# Fitting a nanobody to a molybdate transport regulator

The surface this nanobody covers combines a helical face, where leucines lie among charged side chains, with neighboring strands and an acidic loop. It belongs to the molybdate transport system regulatory protein from Hyphomicrobiales.

Target sequence: MRALPDRATVRFMPSKLNKAGIRLRVFLDPDFAIGPGKAEILEGIRETGSIAAAGRRMNMSYKRAWLLVDTMNARFQQPLVETSRGGRSQGGARLTETGEQVLAHYRRMEVKAAEAVEEEMREMRALLRDMSEQK

Starting nanobody: QVQLVESGGGLVQAGGSLRLSCTASGRNAGSYPYAWFRQAPGKEREFLATVGPSGAFMYYMDSVKGRFTISRDKGKNTVYLQMDSLKPEDTAVYYCTAGSDFSDRWQYWGQGTQVTVSS

Predicted structure:
């Protein structure tokens, strides 16, 4: 018996797009939030060991990537990202224990939120126009 | 809320120097990144330089790199733009801004200070 093609797999892209269902912006202070972009750059630093490389993965300029990290580090009691040379070089960068905790909490919030609104998402998607008939 | 007041503009001869100051006030002003922009008559606003909240990260556009220096004094909540080797093309209104955002939006703006560089 041959398994049917998994249509959920085709529609359920396992990359960055798997996180496109709900996008959260968590305001920890009226003027400071953690959203998909900050979470993605933290993941990119963990995976690549480089702020610049993490920024390039997101089509983010060197300036924006470094400024974003510097700003996050300034808003928490402990920095989220540390560099081996304390500078702007292409040297090593890694998440601190606090950075890992912040990222983990944000990703857990995404999962919980997606689970909590699963029915509403299904109903709203059922109201979408069928895109397969448009070119 | 953050309020920004620029000072230090004026008239200067080509080749000269000016130091612009931006005093920031308000809750959390010390945790914001800051930037300088300028706008010449008939042109769009131009980003020049930024300094992060720590004061350790600075970035400059090529047009001013090597001539302009951004810095901050966290004790006074003051950001500076030292402008050396000024050219007539640097004539513009200079703006201090604060609050780098996710989408390159600067939330707080000063009133601007005029810099005029004569030949």
């Amino acid at each position: 018996m041959r398994a049917l093609p998994d249509r959920a797999t085709v529609r359920f892209m396992p990359s960055k797009l798997n996180k496109a269902g709900i996008r959260l912006r968590v305001f920890l202070d009226p003027d400071f939030a953690i959203g998909p972009g900050k979470a993605e750059i933290l993941e990119g630093i963990r995976e690549t060991g480089s702020i610049a490389a993490a920024g390039r993965r997101m089509n983010m300029s060197y300036k924006r990537a470094w400024l974003l990290v510097d700003t996050m580090n300034a808003r928490f009691q402990q920095p989220l990202v540390e560099t081996s040379r304390g500078g702007r070089s292409q040297g090593g960068a890694r998440l601190t224990e606090t950075g890992e905790q912040v990222l983990a909490h944000y990703r857990r919030m995404e999962v919980k939120a997606a689970e909590a609104v699963e029915e509403e998402m299904r109903e709203m998607r059922a109201l979408l126009r069928d895109m397969s008939e448009q070119k | 809320q953050v309020q920004l007041v620029e000072s230090g503009g004026g008239l200067v001869q080509a080749g000269g120097s000016l130091r612009l100051s931006c005093t920031a006030s308000g809750r959390n002003a010390g945790s914001y990144p800051y930037a300088w922009f300028r706008q010449a008559p008939g042109k769009e606003r131009e980003f020049l330089a930024t300094v992060g909240p720590s004061g350790a990260f600075m970035y400059y556009m090529d047009s001013v790199k090597g001539r302009f220096t951004i810095s901050r004094d966290k004790g006074k909540n003051t950001v500076y733009l030292q402008m050396d080797s000024l050219k007539p093309e640097d004539t513009a209104v200079y703006y201090c801004t604060a609050g780098s955002d996710f989408s390159d939006r600067w939330q707080y703006w000063g009133q601007g200070t005029q810099v005029t560089v004569s030949s």

Every structure here, and every gain, loss or tie in binding, is a computational estimate and not a measurement. Residues are numbered sequentially along each chain, without an antibody scheme. Each mutant is built on the best design so far, called the parent, and compared with it.

At the start, the nanobody's second binding loop, CDR2, lies along the target helix from K63 to A74. CDR1 reaches target D31, and CDR3 meets target K38, R64 and L68.

## S31D and T50S

Do S31D and T50S weaken the interaction? Yes, the predicted interaction is far weaker.

In the parent, S31 of CDR1 grazes target A74 and R75, while T50 of CDR2 rests against target K63. Aspartate might seem a natural partner for arginine, but the mutant has no reliable placement in which to look for that pairing. Either the new charge or the loss of threonine's methyl group could be responsible, and neither mutation is kept.

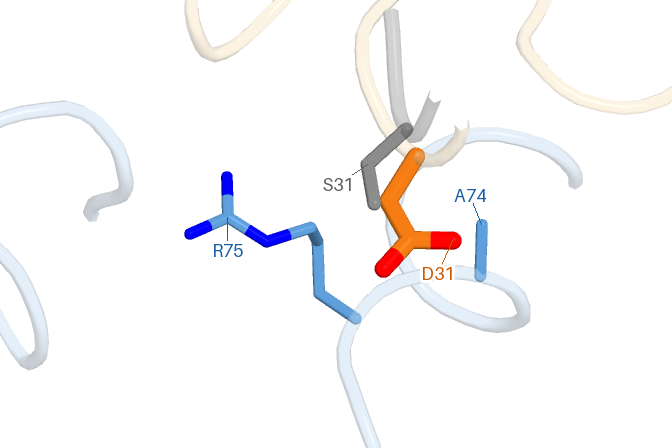
S31D beside target A74 and R75, with the old side chain gray, the new one orange and target residues blue. In every panel, a dashed line is a polar contact in that particular model; the text goes by what most predictions agree on, which may be fewer bonds.

## S31R and P33L

What happens to binding if we go with S31R and P33L? It is predicted to get much weaker, so the parent stays.

Arginine would bring a positive charge near target R75, and leucine replaces a rigid CDR1 proline that leans on target L67. Repulsion and an altered loop shape are both plausible, though the modelled complex is too uncertain to show either.

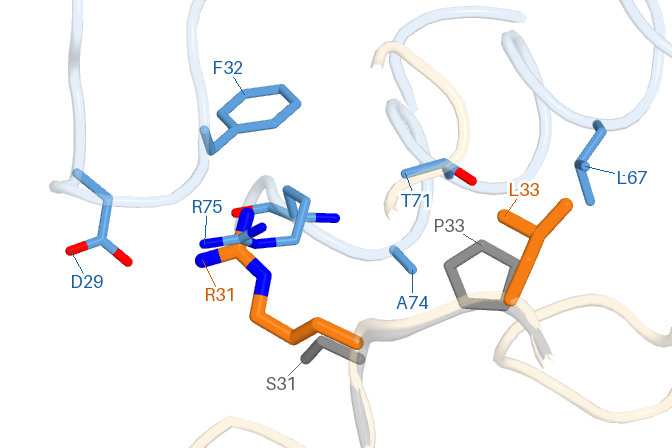
S31R and P33L laid onto the parent's pose, near target L67, T71, A74 and R75.

## S100V and F102E

Do S100V and F102E hurt or help? They hurt predicted binding badly and are dropped.

In CDR3, S100 has no lasting contact, but F102 lies against target G37, K38 and L68 and makes a backbone hydrogen bond with R64. Putting a carboxylate where an aromatic ring was packed is probably costly. The mutant cannot be placed with confidence, however, and valine may share the blame.

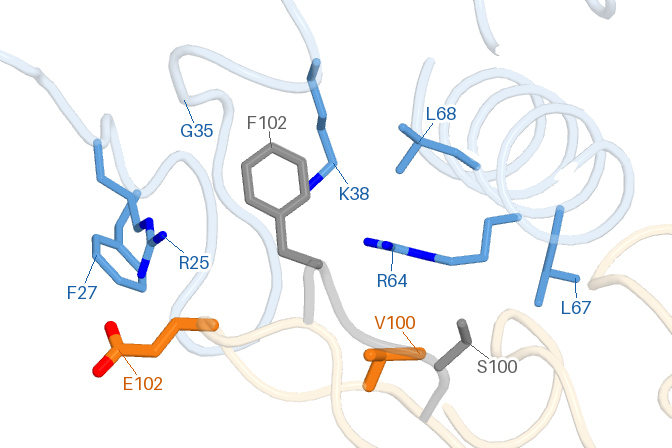
F102E and S100V laid onto the parent's pose, near target F27, K38, R64 and L68.

## P53R and S54A

Which binds more tightly, the mutant with P53R and S54A or the parent? The parent does, by a wide computed margin.

Its P53 nestles against target D70, T71 and A74, and its S54 hydrogen-bonds to D70. Alanine lacks serine's hydroxyl, and arginine is much longer than proline, so this snug CDR2 turn may no longer fit. No dependable bound arrangement emerges.

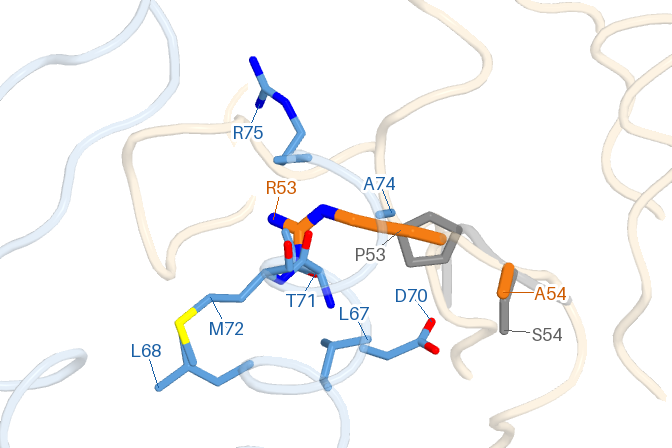
P53R and S54A laid onto the parent's pose, near target D70, T71, A74 and R75.

## P53Y and Y59F

Do P53Y and Y59F leave affinity intact? No, predicted affinity drops steeply, and the parent stands.

Tyrosine at position 53 may crowd the target helix around T71, while Y59F removes a hydroxyl from the ring lying on target K63. With the mutant's position unresolved, crowding remains an inference.

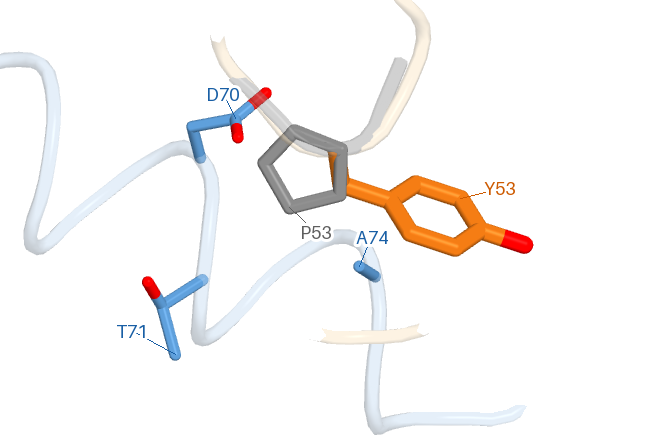
P53Y beside target D70, T71 and A74.

## S31L and M58E

Do S31L and M58E weaken the interaction? No, the modelled interaction tightens greatly, and this mutant becomes the parent.

Where serine only brushed target A74 and R75, L31 settles against both. Alanine's methyl group and arginine's hydrocarbon stem offer a surface that plausibly suits leucine better than the charged residues tried earlier. Binder position 58 makes no stable contact before or after, and binder D101 gains a salt bridge to target K38. Leucine offers the more visible explanation, but the two mutations are not tested apart.

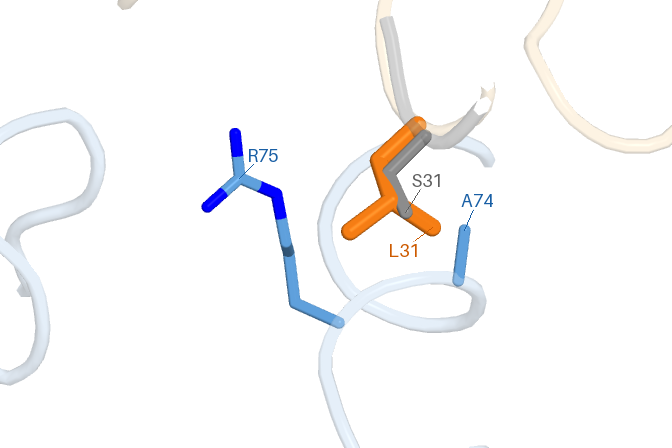
S31L beside target A74 and R75.

## G99M and D101G

What happens with G99M and D101G? Predicted binding improves, and both mutations are carried forward.

Binder position 101 gives up its salt bridge to target K38, keeps its backbone hydrogen bond there, and gains a backbone-to-backbone bond with target A33. Glycine may let CDR3 approach that strand more closely. M99 lightly touches target R64, L67 and L68. Meanwhile, binder D104 takes over the pairing with K38, and binder R27 forms a salt bridge with target D31. A lost salt bridge can thus be replaced by a neighbor.

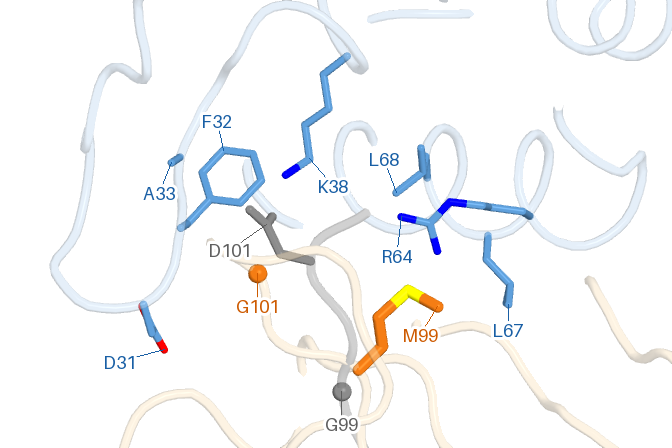
D101G and G99M among target A33, K38, R64, L67 and L68.

## N28K and T50H

Would you say N28K and T50H hurt or help? Neither: computed binding is about the same, and the parent is retained.

Binder position 28 trades a hydrogen bond with target D31 for a salt bridge with target D29, while binder R27 loses its bridge to D31. H50 covers target K63 and L67 just as threonine does. The gains and losses may simply cancel.

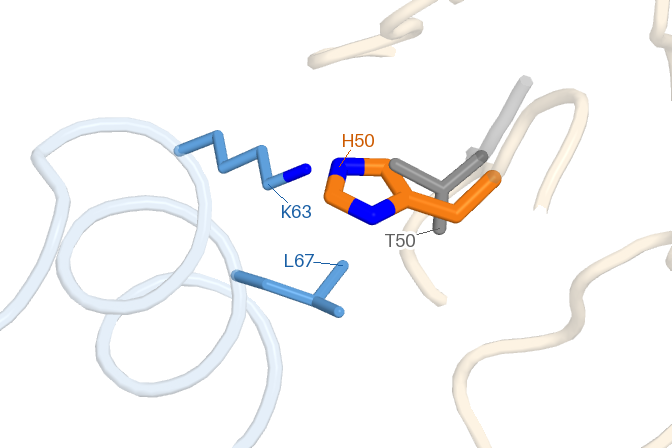
T50H beside target K63 and L67.

## P53I and G101R

Between the parent and the mutant with P53I and G101R, which holds the target more tightly? The parent is predicted to, by far.

R101 gains a salt bridge to target D31, but loses the backbone bond to A33 and sits near the like charge of target R75. Binder R27 also loses its bridges to target D29 and D31. I53 stays in touch with the helix, which suggests, without proving, that more of the trouble lies in CDR3.

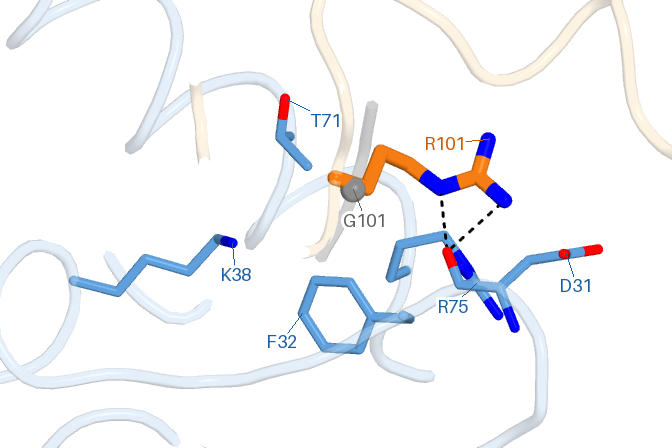
G101R among target D31, F32, K38, T71 and R75.

## P33Y and F102V

Does affinity survive P33Y and F102V? No, predicted affinity falls sharply, and the pair is discarded.

In this parent, P33 skims target L67 and T71, and F102 now rests on target F27 and D31. One mutation adds bulk beside the helix and the other removes it from CDR3. The mutant yields no trustworthy complex, so contacts cannot tell us which matters.

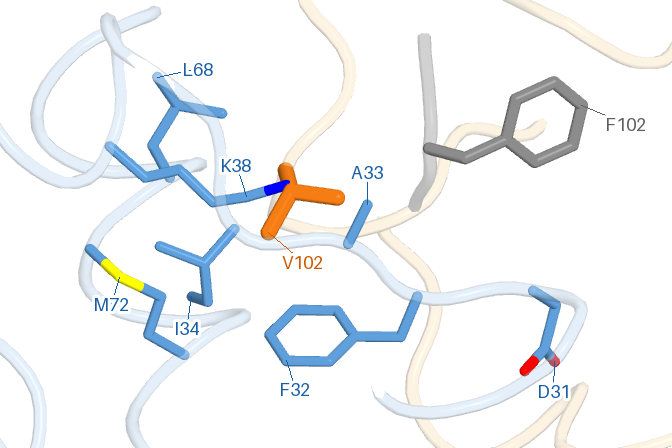
F102V laid onto the parent's pose, near target D31, F32, A33 and K38.

## E58K and M99L

Do E58K and M99L loosen the interaction? Yes, it is predicted to weaken, so neither is adopted.

L99 grazes the same target residues as methionine. E58 has a faint contact with target R88 that lysine lacks, perhaps because the charge is reversed. Binder P53 also loses its packing on target T71, and S54 its backbone bond to target D70, hinting at a shift in CDR2.

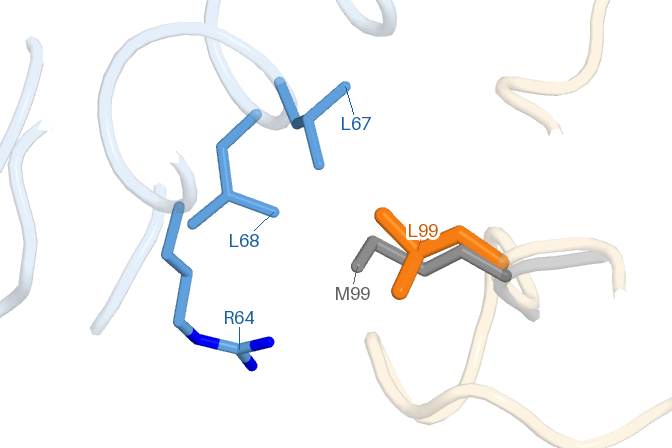
M99L beside target R64, L67 and L68.

## S54Y and M99Y

How does binding respond to S54Y and M99Y? It becomes far weaker in the prediction, leaving the parent in place.

Y54 spreads over target D70, N73, A74 and P79, but of serine's hydrogen bonds to D70 it keeps only the backbone one. Y99 merely brushes target R64, and binder G101 loses its bonds to target A33 and K38. The added contact in CDR2 apparently cannot make up for these losses.

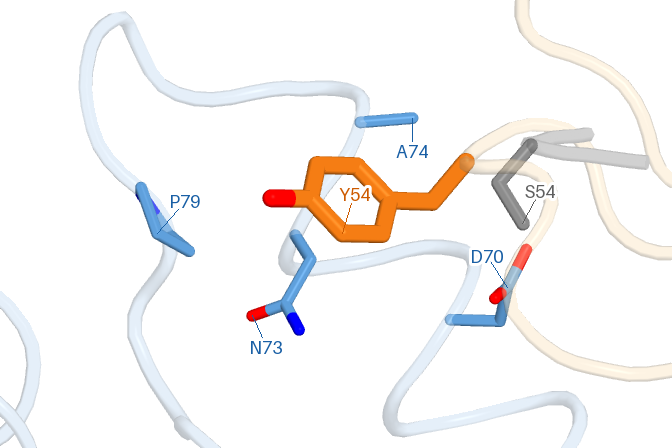
S54Y beside target D70, N73, A74 and P79.

## S54N and D104E

Are S54N and D104E a help or a hindrance? They hinder predicted binding and are left behind.

E104 looks well connected, with salt bridges to both target K38 and R64. N54 touches target A74 but, like tyrosine, loses the side-chain hydrogen bond to target D70. That shared loss suggests serine's small hydroxyl is valuable, although the longer glutamate may carry its own cost.

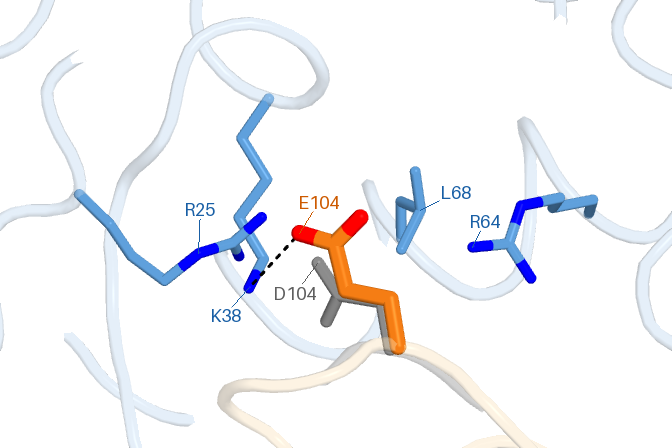
D104E near target R25, K38, R64 and L68, with the parent laid onto the mutant's pose.

## Y32G and G101A

Which is the tighter binder, the mutant with Y32G and G101A or the parent? The prediction strongly favors the parent.

Removing the side chain of binder Y32 erases its packing and hydrogen bond with target D31. A101 loses glycine's backbone bonds to target A33 and K38, so even a methyl group may interfere with that close approach. Either loss could explain the result.

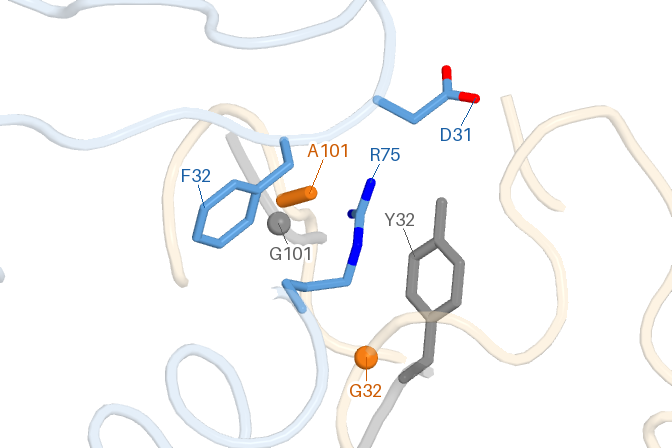
G101A and Y32G near target D31, F32 and R75.

## V51D and F102V

Do V51D and F102V leave affinity as it is? No, predicted affinity actually increases, and this mutant becomes the parent.

V102 keeps the contacts with target F27 and D31 and adds target F32, while binder M99 settles onto target L67. D51 gives up a marginal contact with L67 and has no evident role at the interface. Since F102V also appears in the poor pairing with P33Y on the same parent, tyrosine now looks the likelier culprit there. The present gain still belongs to both mutations together.

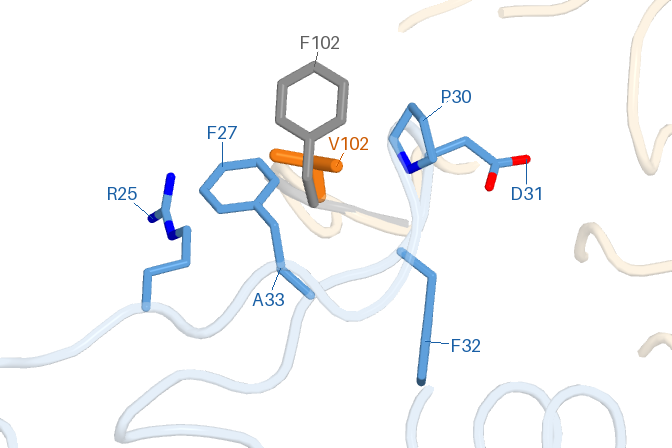
F102V among target F27, P30, D31 and F32.

## G101W and V102Q

Is the interaction weakened by G101W and V102Q? Yes, it is computed to be weaker, and the parent remains.

W101 lies against target D31, F32 and R75 but forfeits the backbone bond to A33. Q102 adds hydrogen bonds to target R25 and P30. Binder N28 and Y32, however, lose their hold on target D31, as though the bulkier CDR3 displaces CDR1.

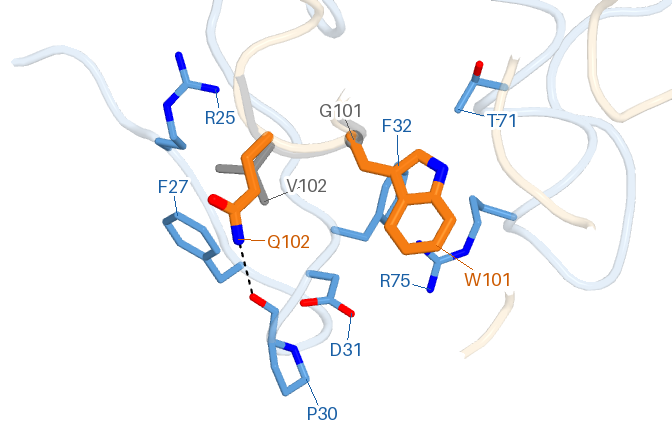
V102Q and G101W near target R25, P30, D31, F32 and R75.

## A56S and S100D

What happens if we choose A56S and S100D? Very little: predicted binding is roughly unchanged, and the parent is kept.

Binder position 56 only skirts target W66 and D70 with either side chain, and position 100 still finds no steady partner. Such peripheral sites seem to tolerate these polar substitutions.

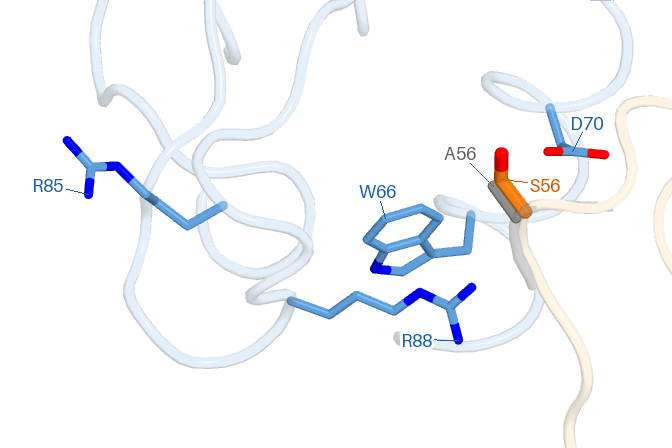
A56S near target W66, D70, R85 and R88.

## What the target asks of a binder

The best design overall carries S31L, V51D, M58E, G99M, D101G and F102V. It is predicted to bind far better than the start, with a confidently modelled interface.

Final sequence: QVQLVESGGGLVQAGGSLRLSCTASGRNAGLYPYAWFRQAPGKEREFLATDGPSGAFEYYMDSVKGRFTISRDKGKNTVYLQMDSLKPEDTAVYYCTAMSGVSDRWQYWGQGTQVTVSS

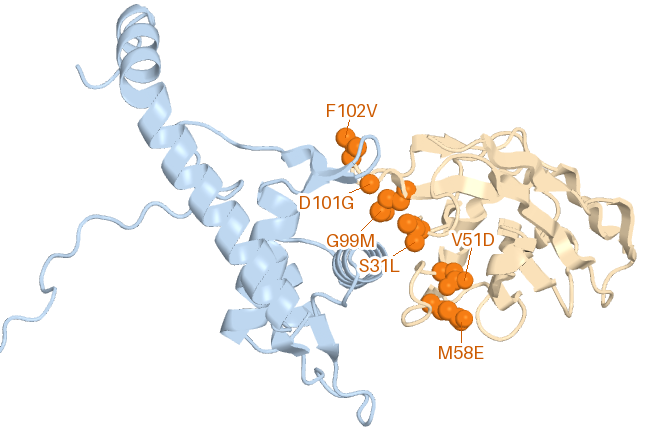
The final complex, with the target pale blue, the binder pale orange and side chains that differ from the start as orange spheres.

Because the mutations come in pairs, preferences at single positions are inferences. Along the target helix, the predictions favor a compact proline at binder position 53, serine at 54 to hydrogen-bond with target D70, and a hydrophobic leucine at 31 against target A74 and R75. The binder's aromatic F47, F57 and Y59 surround target K63, while its T50, M99 and W106 cover target L67.

At the target's acidic D29 and D31, they favor positive charge and hydrogen-bond donors, supplied by binder R27, N28 and Y32. In CDR3, they favor glycine at 101 for the backbone bond to target A33, a nonpolar residue such as valine at 102 beside target F27 and F32, and aspartate at 104 facing target K38.

They disfavor mutants with extra bulk at binder positions 33, 53, 54 or 101, charge at 31 or 102, or no ring at 32. Above all, the predictions favor new contacts that leave the hydrogen bonds to target D31, A33 and D70 in place.